The target is a NadR/Ttd14 AAA domain-containing protein from Acytosteliaceae.

Target sequence: MINNKKETILKICFIGGESVFKTTVSKRLATHFNTSYVEEYARIYFKDRDFNLNPFVNNDFINVCKGQLELEQQLMVDNHTQNLLMCDTCPLATLVWSDTLIGSHDPLVEQYIDYSYYHLYLLLDCNGVKWVDDGELRLIEDSNERIDFQARLEQQLKKRSIPYHIVKGDLEQREKTSINIINELISKTRLNNQ

Starting nanobody, numbered sequentially rather than by an antibody scheme: EVQLVESGGGQVETGGSLRLSCQASGSTFNIPMVAWFRQRPGKEREFVATILRRSGVETYGSSVKGRFTISRDNAKSTVYLQMNSLKPEDTAVYYCYADLRYSASWGQGTQVTVSS

Co-folded model of the target and the binder:
Amino acid sequence: MINNKKETILKICFIGGESVFKTTVSKRLATHFNTSYVEEYARIYFKDRDFNLNPFVNNDFINVCKGQLELEQQLMVDNHTQNLLMCDTCPLATLVWSDTLIGSHDPLVEQYIDYSYYHLYLLLDCNGVKWVDDGELRLIEDSNERIDFQARLEQQLKKRSIPYHIVKGDLEQREKTSINIINELISKTRLNNQ
Amino acid sequence: EVQLVESGGGQVETGGSLRLSCQASGSTFNIPMVAWFRQRPGKEREFVATILRRSGVETYGSSVKGRFTISRDNAKSTVYLQMNSLKPEDTAVYYCYADLRYSASWGQGTQVTVSS
């Protein structure tokens, strides 16, 4: 059904480094609000990639930004999507990954950041997040790299004067905090439309 | 509030071309992003193309890449969708969409019919 909907779909951006429950929280919040989540396109793009044979290049991060935006746009009109869209990452995070992994980013990535509009940024804090007990697997990054990565995310947000909330605690606390912040956004948006 | 009016739809044979127009009222508004979506018979709406006001970055859905071109004339507050090499699968109602950051506007849609 085409509708003459006057309210925009509020896009909630979940950002953060690895192992911060970002994907889990975004999915659970989509379920809670009975709406869709936008998968991190990088997981699709780099599936089965052998980084020893095919190291990261600038064009990879351009393609990740493009694919992420295409997923967002398609899901915005999906019949399951209700007033909110839970976005697992954004091009700003892709810029930081490019800088981290190859030391630079293509200027076109900056343009995808300028293009990407999110009504709320929730940064999932790396501090205090512990490994789960199948515990033999660690991502290659150590705890200092996770802290540095988060600092780079915050620097990019601050550079662009983008307001954001830091979400802390265990998984249940992160869910509860995120729900409360999103509910506050919904309330403010409805009051502003009155 | 921005109002959007689409035009340029119609019937065309396979391989033909059409140019859709989307004129926005309130031409003094800073509209960060304008997009085209379409709804094919019996299908959900799908993303077609976007254009960003400031940078002019264009993004396309996979089914239209290389055949459709989005463009913008800021002086006329109008966004265009040039549709080339049309196929019967492109038959749809095409909708213009403007994202105003805290609100959104949809046009009423314009029908495009591509005959065999």

Nothing here was measured: all structures and effects on binding are computed predictions.

## Candidate 1: Y97F and Y102T

Replacing Y97F and Y102T together seems to hurt predicted binding. In the starting design, the first reference, these CDR3 tyrosines pack against the target's M76 and H119, respectively. The candidate, which loses a hydroxyl at 97 and a ring at 102, has no reliable pose, and neither loss can be singled out.

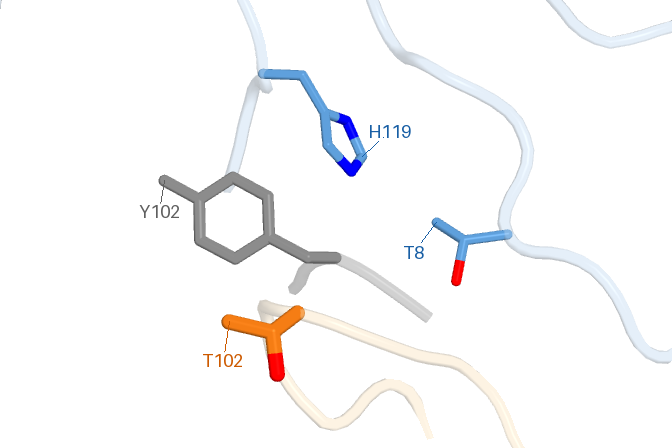
Y102T near the target's T8 and H119, with the old side chain gray, the new one orange and target residues blue. Here and below, any dashes link polar atoms that lie close in one sampled model; the description keeps to bonds found in a majority of the models.

## Candidate 2: T50P, L52F and D99E

With T50P, L52F and D99E on the binder, predicted binding is down against the reference. In CDR2, T50 rests on the target's Q73 and L52 on its Y117, while CDR3's D99 grazes its T8 and K11. Proline removes a backbone hydrogen-bond donor and the other replacements add bulk, but the model cannot place the candidate confidently, leaving the cause open.

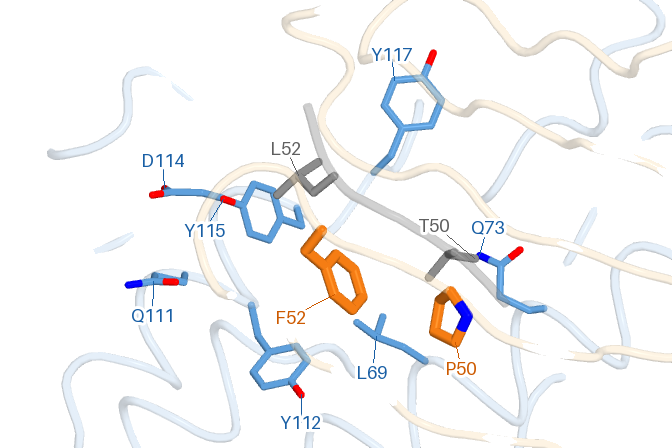
L52F and T50P near the target's L69, Q73, Y112 and Y117.

## Candidate 3: L52Y, R101W and Y102R

For L52Y, R101W and Y102R, the direction of predicted binding is downward. The reference packs L52 against the target's Y117 and holds its H119 through the backbone of R101 and the ring of Y102. The candidate enlarges position 52 and trades the order of charge and ring in CDR3, and no dependable pose emerges.

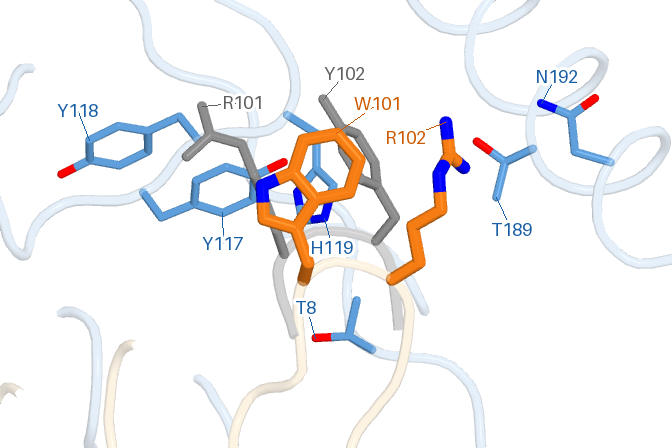
R101W and Y102R near the target's Y117, Y118 and H119.

## Candidate 4: Y102W

The Y102W replacement seems to help predicted binding greatly. Where tyrosine packs on the target's H119 alone, tryptophan also reaches L10 and L185. The broader indole ring probably buries more of this largely nonpolar patch. Elsewhere, the binder's R54 gains a salt bridge to the target's D114, while T50 loses its packing on the target's Q73. This candidate becomes the reference.

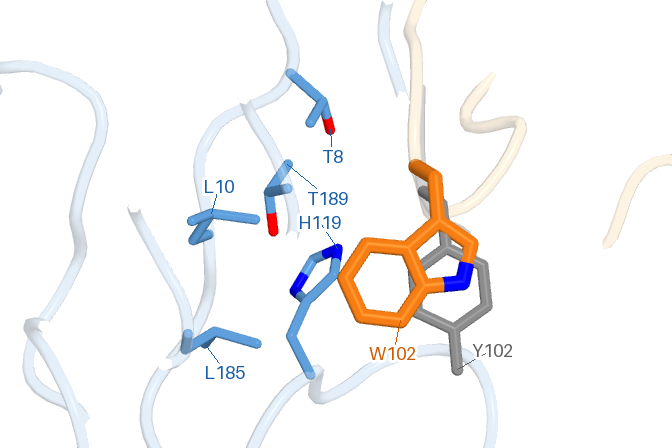
Y102W among the target's L10, H119 and L185.

## Candidate 5: M33R

With M33R on the binder, predicted binding is up. In the reference, this CDR1 methionine only brushes the target's Q73. Arginine forms salt bridges with the target's E72 and D114 and packs on Y117, so its length and charge appear to suit this acidic site. The binder's R54 gives up its bridge to D114, while S55 and V57 gain contact with the target's Q111. M33R is carried forward.

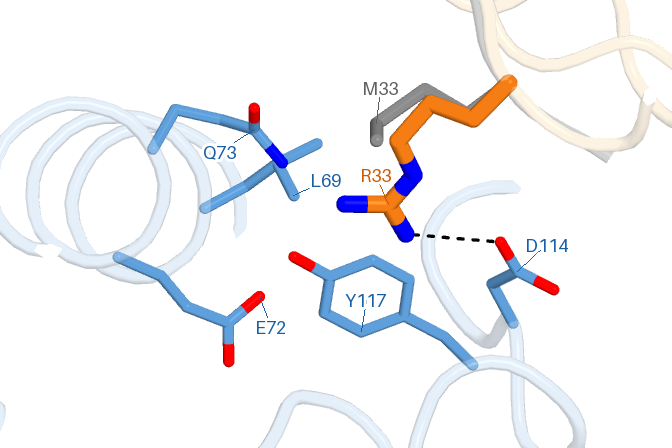
M33R beside the target's E72, D114 and Y117.

## Candidate 6: P32I, D99E and A104G

Under P32I, D99E and A104G, predicted binding moves sharply downward. In the reference, P32 has no stable contact, D99 forms a salt bridge with the target's K11, and A104 packs on its T8. Glutamate keeps the charge but extends it, while the other replacements free the backbone. The resulting pose is too uncertain to apportion the loss.

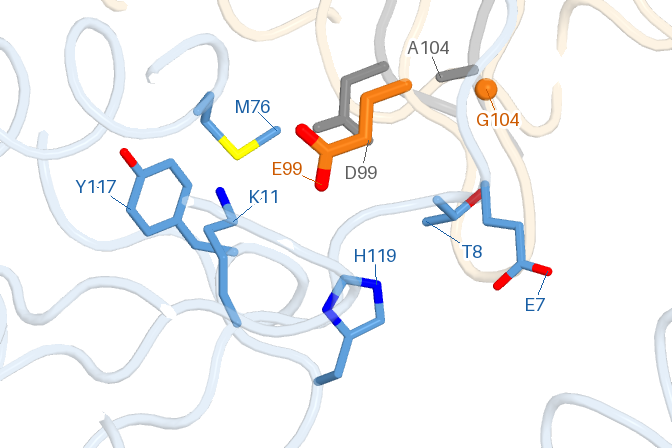
A104G and D99E near the target's T8 and K11.

## Candidate 7: S103R

The S103R replacement seems to hurt predicted binding badly. This CDR3 serine only grazes the target's T8, yet the arginine variant cannot be placed reliably. A long, charged side chain may be hard to accommodate next to the binder's W102, although the old contact alone does not explain the loss.

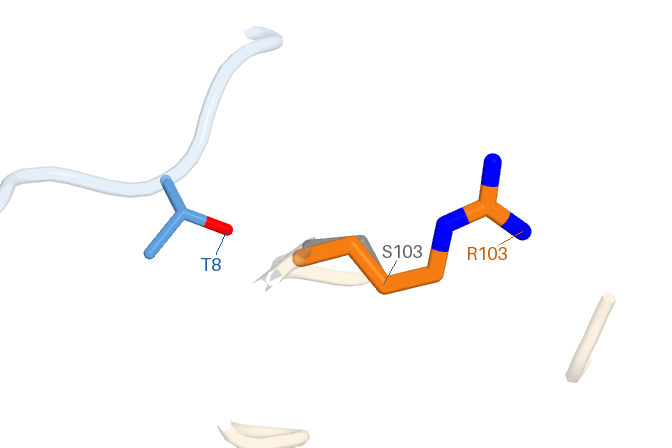
S103R beside the target's T8.

## Candidate 8: P32I and A104G

With P32I and A104G on the binder, predicted binding is far below the reference. The binder's D99 is retained this time, so D99E is not needed for a large loss. The disengaged P32 gains a branched side chain, A104 loses the methyl group that meets the target's T8, and no convincing pose results.

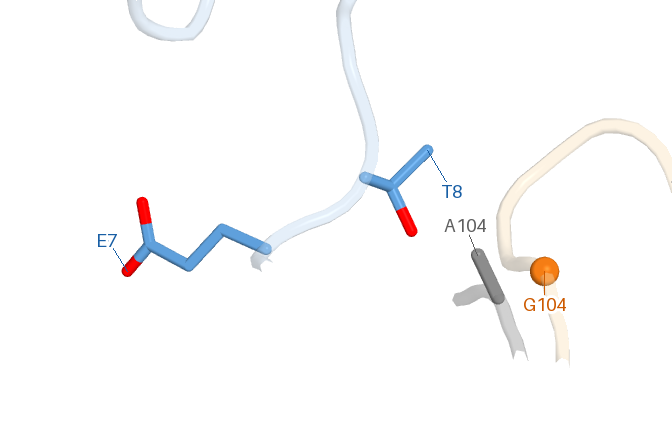
A104G near the target's E7 and T8.

## Candidate 9: A104G

For A104G alone, the predicted direction is steeply downward. Without the alanine that packs on the target's T8, the complex has no trustworthy pose. Glycine probably both removes that packing and loosens CDR3. This replacement could account for the losses in candidates 6 and 8, which therefore say little about P32I.

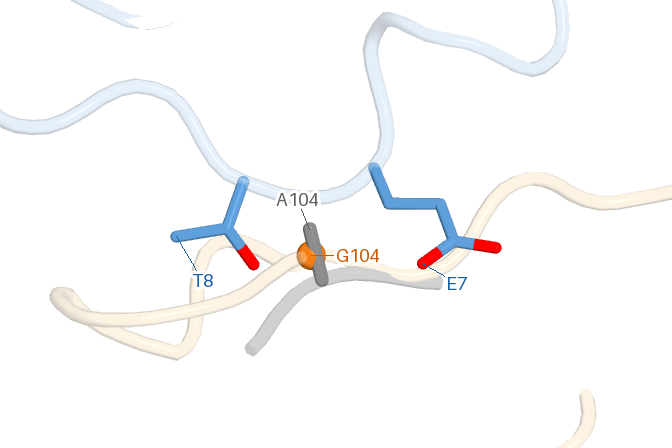
A104G, laid onto the earlier design's pose, near the target's E7 and T8.

## Candidate 10: R33K

The R33K replacement seems to hurt predicted binding severely. Arginine bridges the target's E72 and D114 and lies against Y117, whereas the lysine variant has no well-defined pose. Positive charge alone is evidently insufficient here. Lysine is shorter and lacks the flat guanidinium group, so it may be unable to reproduce those contacts.

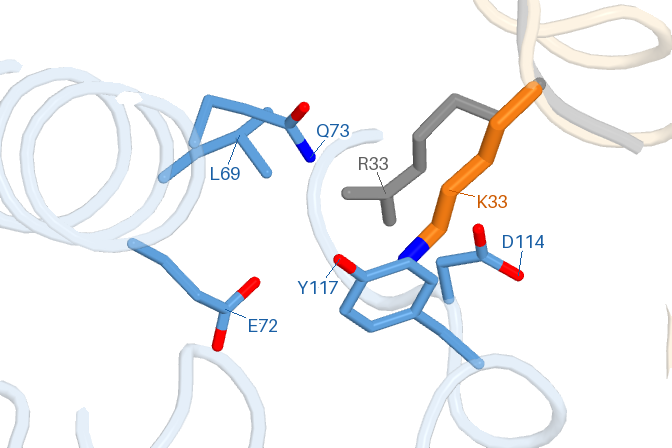
R33K, laid onto the earlier design's pose, near the target's E72, D114 and Y117.

## Candidate 11: S55G, R101I and A104L

With S55G, R101I and A104L on the binder, predicted binding is far down. In the reference, S55 hydrogen-bonds to the target's Q111 backbone, R101 to its S116 and Y118 backbone, and A104 packs on its T8. The replacements remove these polar side chains and enlarge position 104. Without a credible pose, their effects cannot be separated.

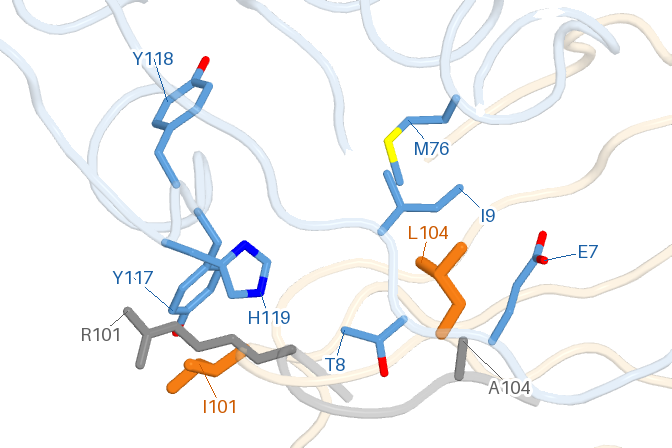
A104L and R101I near the target's T8, Y117, Y118 and H119.

## Candidate 12: R33N and A104G

For R33N with A104G, predicted binding heads strongly downward. The short, neutral N33 loses the salt bridges to the target's E72 and D114 and only skims Y117, while G104 hardly meets T8. The binder also loses D99's bridge to the target's K11 and Y60's backbone hydrogen bond to its E70. Since A104G is damaging alone, the contribution of R33N remains uncertain.

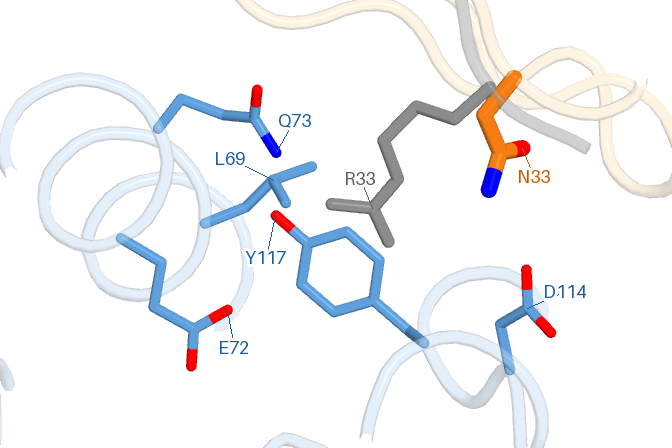
R33N near the target's E72, D114 and Y117.

## Candidate 13: R33N, R53W and E58T

The combination of R33N, R53W and E58T seems to help predicted binding. N33 again gives up the salt bridges, only brushing the target's D114 and Y117. In CDR2, neither R53 nor W53 makes a lasting contact, and T58 lightly touches the target's Y112, where E58 had no steady partner.

The binder's T50 now packs on the target's L69 and Q73, and L52 on L69, although Y60 loses its bond to the target's E70. Closer seating of CDR2 may outweigh the lost bridges, but no single replacement can be credited. All three enter the reference.

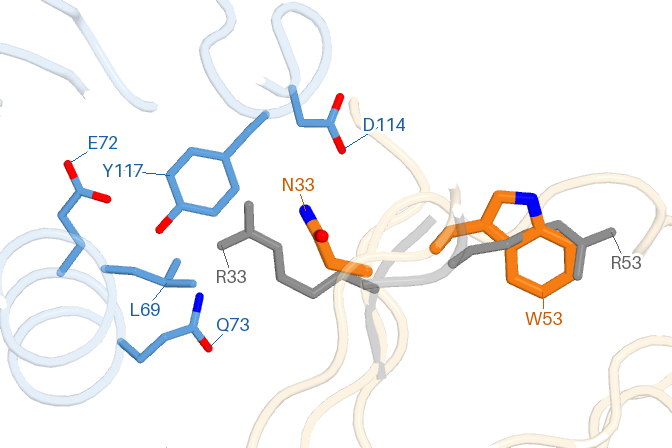
R33N and R53W, shown with the target's L69, Q73, D114 and Y117.

## Candidate 14: V57G and T59N

With V57G and T59N on the binder, predicted binding is down. In the reference, V57 packs on the target's Q111 and Y112, while T59 packs on its L69 and E70 and hydrogen-bonds to E70. G57 instead makes a backbone hydrogen bond with Q111, and N59 shifts to the target's K66. CDR2 gains further contacts with the target's Y112 and D114, but these apparently do not repay the packing lost with the branched side chains.

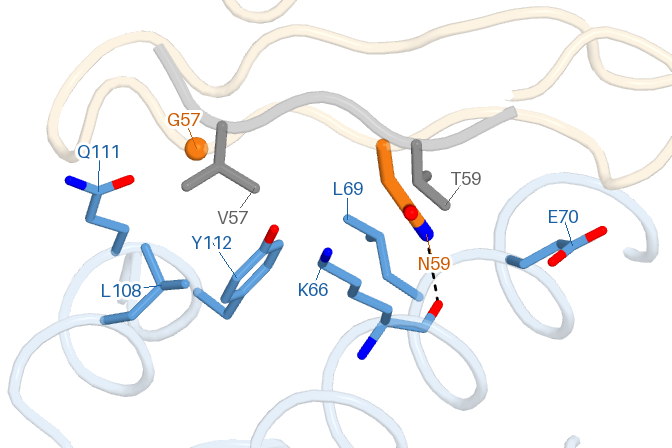
T59N and V57G near the target's K66, L69, E70, Q111 and Y112.

## Candidate 15: P32I and R101A

For P32I with R101A, the predicted direction is upward. Proline only grazes the target's D114 and S116, whereas isoleucine packs on S116 and Y117. A101 loses arginine's contacts with the target's S116 and Y118 but keeps the backbone hydrogen bond to H119, which needs no particular side chain.

The binder's T58 gains a backbone bond to the target's Y112, and T59 trades its hydrogen bond to E70 for one to the K66 backbone. The new CDR1 packing is a plausible source of the gain, though neither replacement is isolated. Both are carried forward.

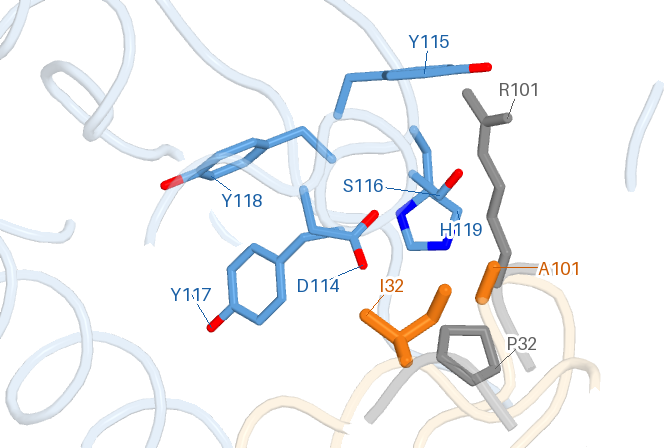
R101A and P32I near the target's S116, Y117, Y118 and H119.

## Candidate 16: L52M

The L52M replacement seems to do little to predicted binding. Leucine packs on the target's L69 and Y112, and methionine on L69 and D114. Exchanging one medium-sized nonpolar side chain for another appears to be an even trade, and the reference keeps L52.

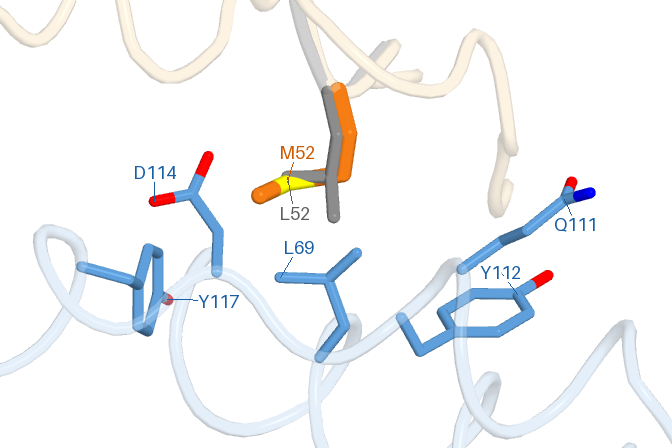
L52M among the target's L69, Y112 and D114.

## Candidate 17: S55E and V57I

With S55E and V57I on the binder, predicted binding is far below the reference. S55 hydrogen-bonds to the target's Q111 backbone, and V57 packs on Q111 and Y112. Glutamate cannot donate serine's hydrogen bond, and isoleucine may crowd the site, but the candidate has no reliable pose from which to judge either explanation.

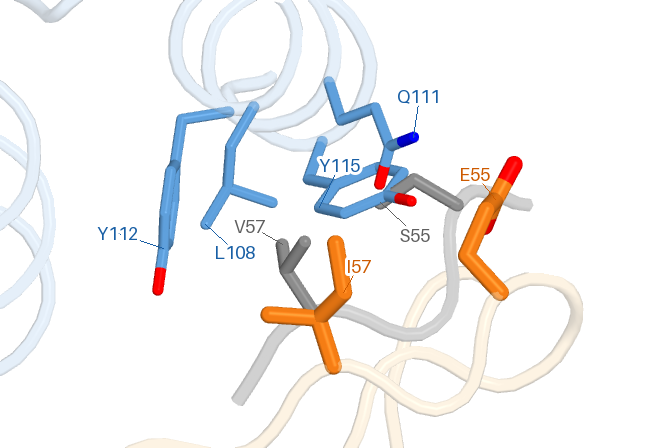
V57I and S55E near the target's L108, Q111 and Y112.

## What the predictions favor

The best design is candidate 15, which carries P32I, M33N, R53W, E58T, R101A and Y102W relative to the start. Its interface is modelled confidently, and its predicted binding is far better than the starting design's.

Final sequence: EVQLVESGGGQVETGGSLRLSCQASGSTFNIINVAWFRQRPGKEREFVATILWRSGVTTYGSSVKGRFTISRDNAKSTVYLQMNSLKPEDTAVYYCYADLAWSASWGQGTQVTVSS

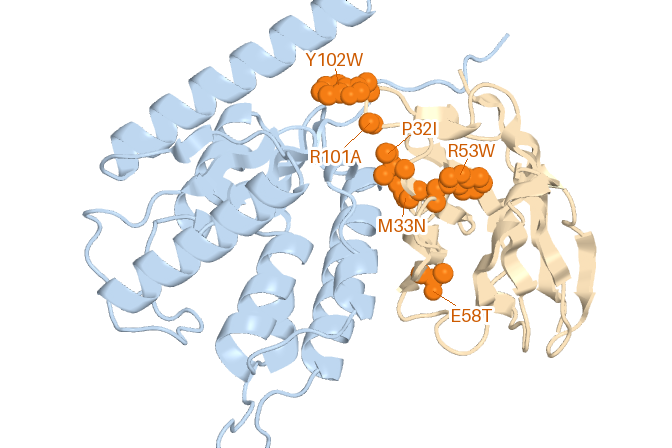
The final complex, with the target pale blue, the binder pale orange and side chains that differ from the start as orange spheres.

In CDR3, the predictions favor a large aromatic at 102, where tryptophan covers the target's L10, H119 and L185. Its neighbors stay small: A101 and S103 bind the target's H119 and T8 through their backbones, and alanine is preferred to glycine at 104. D99 supplies a negative charge for the target's K11.

In CDR1, the favored design places nonpolar I32 against the target's S116 and Y117. Position 33 can hold an arginine that bridges E72 and D114 or, alongside the CDR2 replacements, an asparagine that ultimately hydrogen-bonds to Q73.

CDR2 meets the target's L69, Q111 and Y112 with compact side chains: threonine at 50 and 59, leucine or methionine at 52, serine at 55 and valine at 57. The binder's R54 and K65 pair with the target's D114 and E70. Framework aromatics F37, F47 and W106, never varied, cover the target helix around Q73, M76 and V77.

The predictions argue most directly against R33K, S103R and A104G, each very costly alone. They also discourage shrinking or enlarging the side chains at 55 and 57, although that evidence comes only from combined replacements.